# Side-chain edits in a minibinder against a Streptomyces carrier domain

A helical surface that mixes nonpolar and acidic side chains poses a double problem: a binder must cover the hydrocarbon without stripping water from polar groups that it cannot pair. The target here, a carrier domain-containing protein from Streptomyces (possibly a single domain of it), presented such a surface to a 91-residue minibinder. None of these binders was made or assayed, and all structures and binding effects are predictions.

Target sequence: MARTVRRIWADVLEVDIASIDLHHSDFFELGGYSLLALQSIGRLLAEYGVDEVASVELEGALLNRLFEDATPMAQAECLVAGGHGGAAPGGDAGP

Starting binder: SKLANYIPLYHLIIAHQVGIRARVVAEEAYRNRAIVTYEDGTRIIDDYRVDPKDPDLVYSKIRIEKNGVVIERRNAILRRKPKGGYRVIEQ

Computed backbone of the complex, before any changes:
Amino acid sequence: MARTVRRIWADVLEVDIASIDLHHSDFFELGGYSLLALQSIGRLLAEYGVDEVASVELEGALLNRLFEDATPMAQAECLVAGGHGGAAPGGDAGP
Amino acid sequence: SKLANYIPLYHLIIAHQVGIRARVVAEEAYRNRAIVTYEDGTRIIDDYRVDPKDPDLVYSKIRIEKNGVVIERRNAILRRKPKGGYRVIEQ
């Protein structure tokens, strides 16, 4: 999950993925700003297949979390708290 | 950890809360004022200042304008966290 956030940030911010530490790198210190935050969050929601209704609420939560803690890990934790993220979490009933 | 980078993000949070659905077309910051402009002509203007005695406290005075008319006002106190980022402390 946090590795996916890092990959998206590297792409959106146009920085080397190896320069992003999952626990300590700050989105805004890497050159991010609010429009790029919207781009990164939109890609993250699409990556995890978050439906349109859930995306409205989760976008708000991800914005708040980025404001309070601008690390890749914090974004990943927010997705988990919302019931999203994580590769192949146990055989879910999905559709 | 620059405050000027965090204030426009706070505006997007406010816009989300009040249900603004238009796209952002501009963001501006000058001195202690930050402005987000939406394609429908809506603007969010934040006149913010740091507490003179506590550099971790920021007072945010927000107004939302549409066609030059103020349609909403919000005030907030933000507290800087030790590791960076801010926490909203409502009054």

At each step, a script applied one or more edits to the template, meaning the best design up to that point. All edits were in the binder.

## The binder's first helix and sixth strand

Step 1 made I13P in helix 1. The starting design had no reliable placement on the target, so no contacts could be assigned to I13. The edit was predicted to impair binding and was dropped. Placement stayed uncertain, and proline, which lacks a backbone amide hydrogen, may have disturbed the helix.

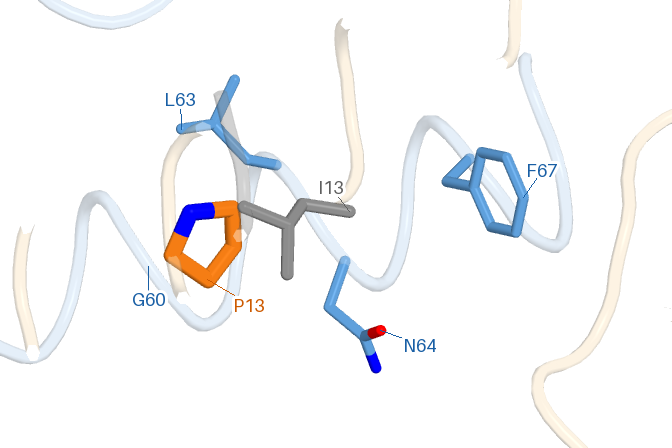
I13P with target G60, L63, N64 and F67, showing the old side chain in gray, the new one in orange and target residues in blue. These views use one predicted model apiece and draw its polar contacts as dashes; the description keeps to bonds found in a majority of the models.

Step 2 introduced G85Y in strand 6, where the glycine likewise had no assignable partner. Predicted affinity was essentially unchanged, and the template kept glycine. The added ring did not settle the binder on the target.

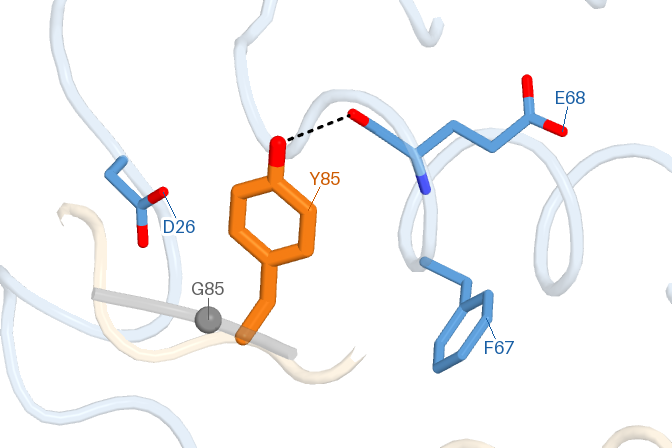
G85Y with target D26, F67 and E68, with the old binder laid onto the new pose.

Step 3 made Y10V in helix 1, replacing a tyrosine whose contacts were also undefined. The variant was predicted to bind far better and became the template. It adopted a well-defined position, with V10 against target F67. The smaller side chain may have eased the helix into place in this particular sequence, although that contact alone did not explain the gain.

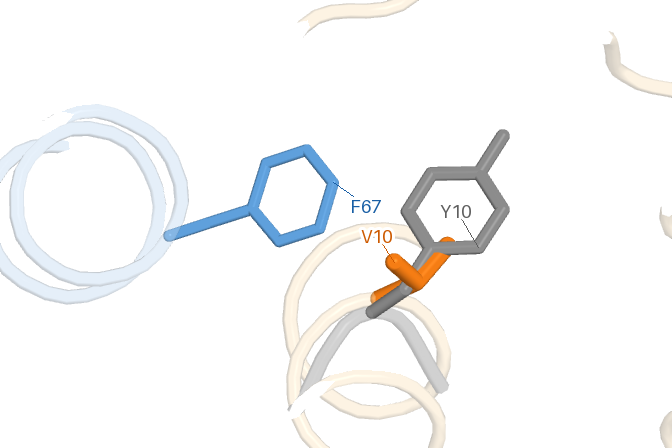
Y10V with target F67.

## Around target L38 and E68

Step 4 tested L12E in helix 1, where leucine lay against target S34, L38 and L63. Predicted affinity was far lower, and the edit was discarded. The binder lost its defined position, probably because a carboxylate is costly to bury between leucines.

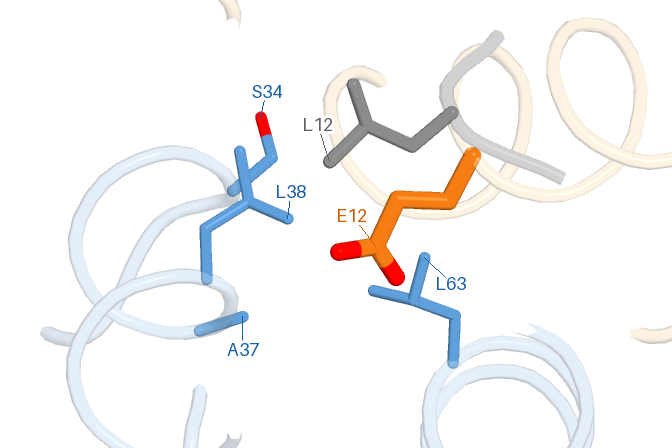
L12E with target S34, A37, L38 and L63, with the variant laid onto the earlier design's pose.

Step 5 combined L12F, V24S and G85Y. L12 had the contacts just described, the loop residue V24 rested on target L35 and L38, and G85 grazed target D26, F67 and E68. By the model, this variant was far less likely to bind, so the template stood. No dependable complex emerged. Crowding at position 12 or loss of nonpolar contact at position 24 was plausible, but the effects could not be separated.

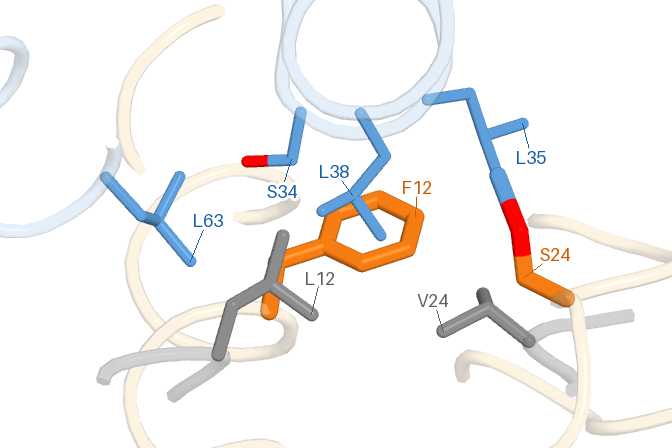
L12F and V24S with target S34, L35, L38 and L63.

Step 6 made V25I in strand 1, at a residue with no persistent target contact. The edit was predicted to be very harmful and was rejected. The binder's placement became uncertain, which the contacts did not explain.

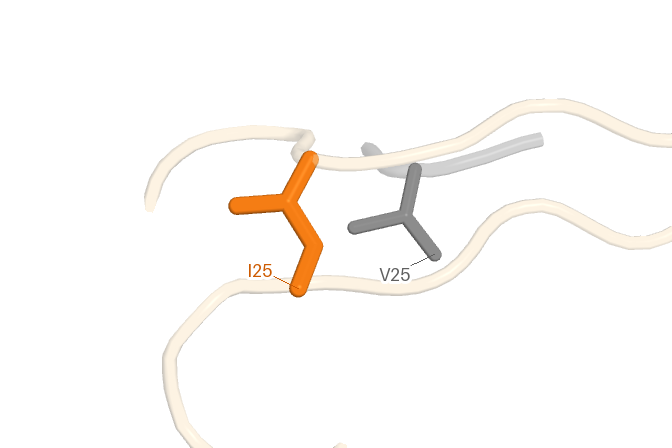
V25I, with no target residue near enough to be drawn.

In step 7, K81N replaced a strand 5 lysine that hydrogen-bonded to the backbone of target E68. The variant was predicted to bind far worse, and lysine stayed. No reliable interface remained, perhaps because asparagine was too short to reach the same backbone.

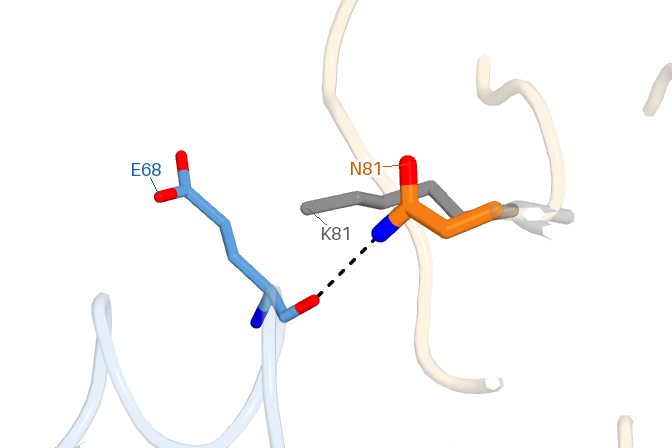
K81N with target E68.

## The binder's sheet and the surface near target S34

Step 8 brought together V10Y, E27Q and E72A. V10 touched target F67, while E72 in strand 5 had no lasting target partner. E27 in strand 1 hydrogen-bonded to target S34 and to the backbone of target L35, against which it also packed. The combination was predicted to improve binding, and all three edits entered the template.

The restored Y10 lay against target F67, and A72 made no steady contact. Q27 kept the bond to target S34 and the packing with target L35, but lost the backbone bond. Elsewhere, binder H16 exchanged its hydrogen bond to target E59 for bonds to the backbones of target V56 and G60, and came to rest against that valine. Binder L12 lost contact with target L63. Removing two negative charges may have suited the acidic target, although no single edit could be credited. Tyrosine at position 10 was evidently acceptable in this setting.

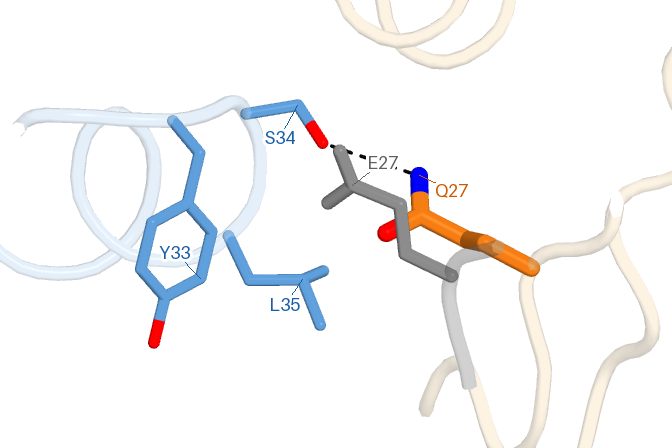
E27Q with target Y33, S34 and L35.

Step 9 made I77V in strand 5, where isoleucine had no consistent target contact. The edit was predicted to be harmless but offered no gain, and it was not retained. Valine also lacked a steady partner, suggesting that the missing methyl group mattered little to the interface.

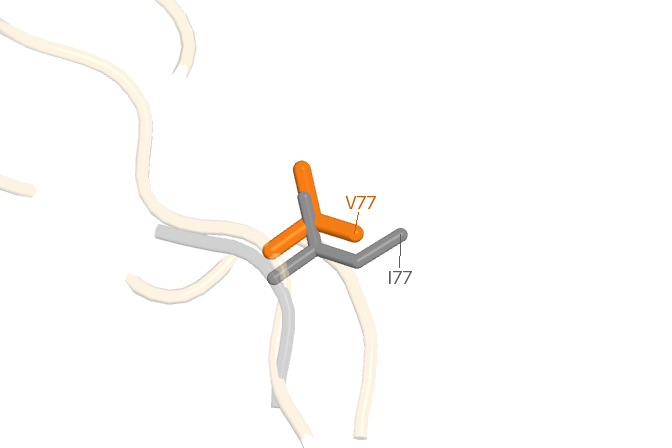
I77V, with no target residue within drawing distance.

## Helix 1 and the patch around target F28 and F67

Step 10 introduced Y6W in helix 1, where tyrosine sat against target F28 and F67. Predicted affinity was much lower, and Y6 was kept. Tryptophan still touched both rings, and binder K81 gained packing against target E68, but the backbone-to-backbone hydrogen bond between binder Y86 and target F67 disappeared. The larger indole may have shifted the binder enough to break that bond.

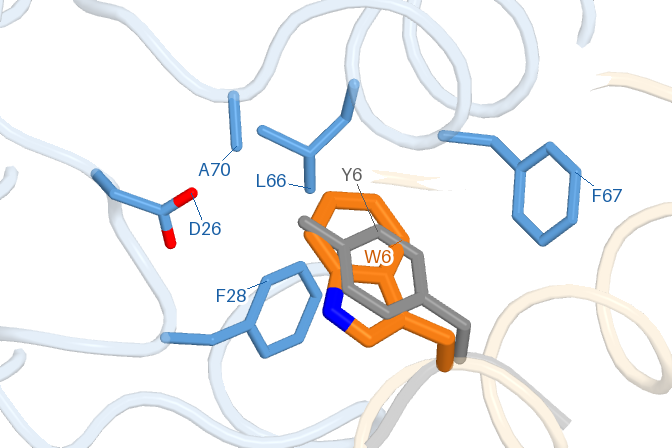
Y6W with target D26, F28, L66, F67 and A70.

Step 11 combined L9H, L12F and Y86R. In helix 1, L9 contacted target F28, L66 and F67, and L12 contacted target S34 and L38. Y86 in strand 6 leaned on target F67 and shared the backbone bond with it. The set was predicted to impair binding severely and was dropped. The binder no longer had a clear position. Placing polar side chains against the aromatic patch was a possible cause, as was the extra bulk of F12.

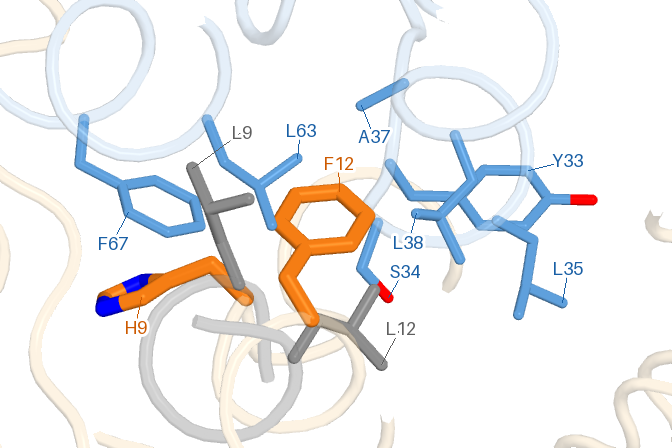
L12F and L9H with target residues including S34, L35, L38, L63 and F67.

Step 12 made P8L in helix 1, where proline only brushed target S34. By the model, the variant was about as likely to bind as the template, which remained in place. Leucine made the same marginal contact, so this position probably lay too near the rim to bury more surface.

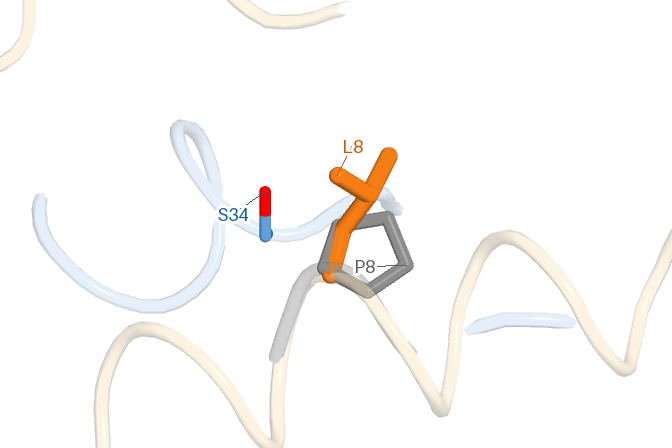
P8L with target S34.

In step 13, I14V shortened a helix 1 residue that lacked a stable target contact. Predicted affinity stayed about level, and the edit was not carried forward. Valine did not engage the target either, consistent with a position outside the binding face.

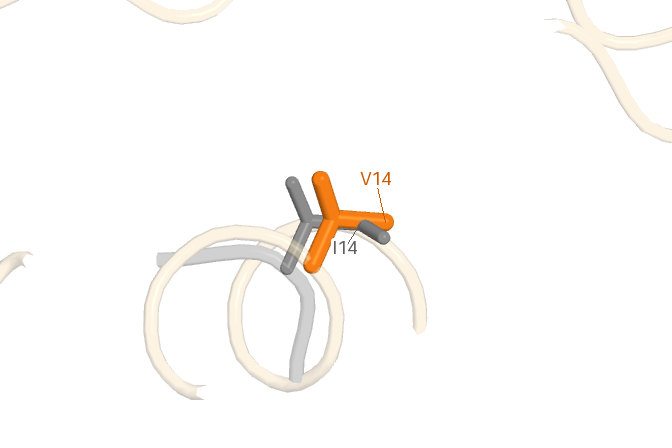
I14V, with no target residue close enough to show.

Step 14 applied Y6F, Q27V and Y48F. Y6 touched target F28 and F67, Q27 bonded to target S34 and lay against target L35, and Y48 in strand 3 had no regular target partner. Together the edits were predicted to be very harmful, and none was kept. The complex became poorly defined. Valine could not supply the glutamine's side-chain hydrogen bond, but the loss of either tyrosine hydroxyl might also have contributed.

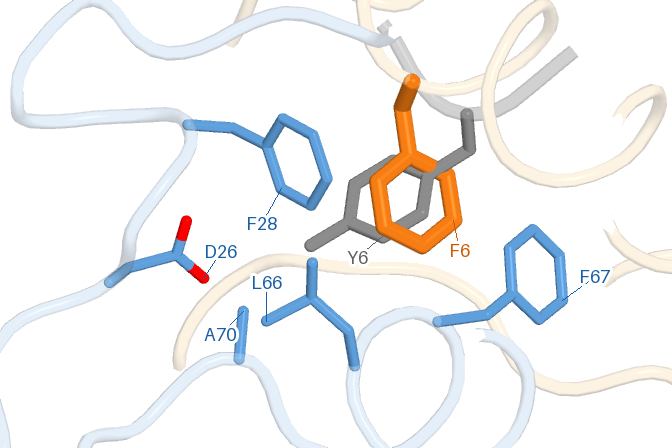
Y6F with target D26, F28, L66, F67 and A70.

Step 15 tested Y6R alone, again replacing the ring that met target F28 and F67. This variant was predicted to bind far worse and was set aside. It had no trustworthy placement. Taken with the tryptophan result, this suggested that the site favored an uncharged ring of about tyrosine's size.

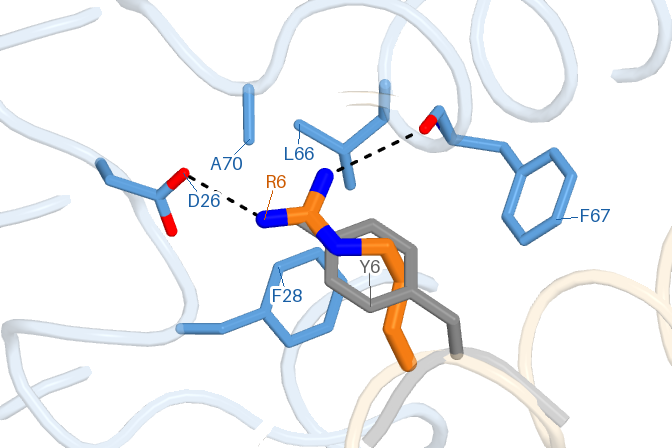
Y6R with target D26, F28, L66, F67 and A70.

Step 16 made L78Y in strand 5, where leucine rested against target F67. Predicted affinity was far higher, and the variant became the template. Tyrosine kept that contact, and the backbone of binder S1 gained a hydrogen bond to target E29. The aromatic ring may have fitted the phenylalanine more closely and adjusted how the binder sat.

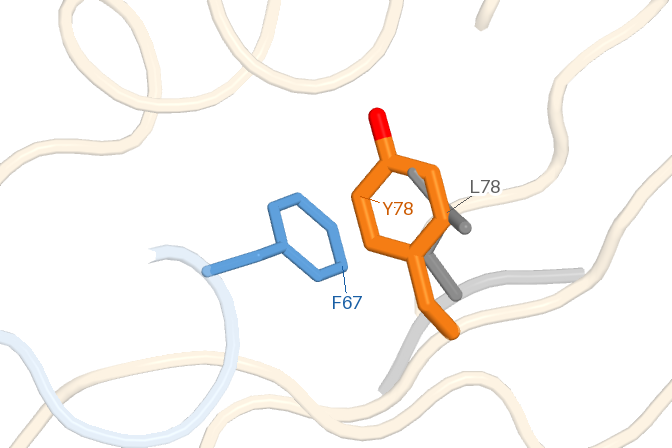
L78Y with target F67.

## The assembled interface

The best design overall came from step 16 and was predicted to bind far better than the start, with a confidently modelled interface. It carried E27Q, E72A and L78Y, position 10 having returned to tyrosine.

Final binder: SKLANYIPLYHLIIAHQVGIRARVVAQEAYRNRAIVTYEDGTRIIDDYRVDPKDPDLVYSKIRIEKNGVVIARRNAIYRRKPKGGYRVIEQ

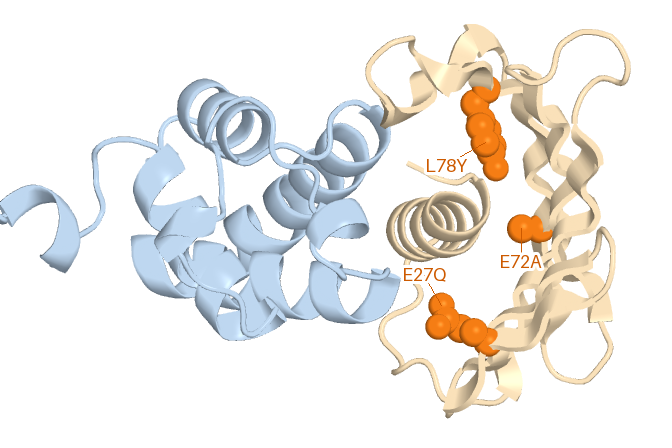
The whole final complex, with the target in pale blue, the binder in pale orange and the side chains that differ from the start as orange spheres.

The predictions favored a binder that surrounded target F67 with aromatic and aliphatic side chains. Binder Y6, L9, Y10, I13, Y78 and Y86 all met that ring, while N5, Y6 and L9 covered target F28. Tyrosine was preferred to tryptophan or arginine at position 6 and to leucine at position 78, whereas position 10 accommodated valine or tyrosine, depending on context. Aliphatic residues at binder positions 12 and 24 covered a second patch around target L35 and L38.

Around these patches, the favored design placed hydrogen-bonding groups: binder Q27 to target S34, binder H16 and K81 to the target backbone, and the backbones of binder S1 and Y86 to target E29 and F67, respectively. The predictions argued against charge at binder positions 6 and 12, proline at 13, isoleucine at 25 and shortening K81 to asparagine. Edits at positions 8, 14 and 77 made little predicted difference.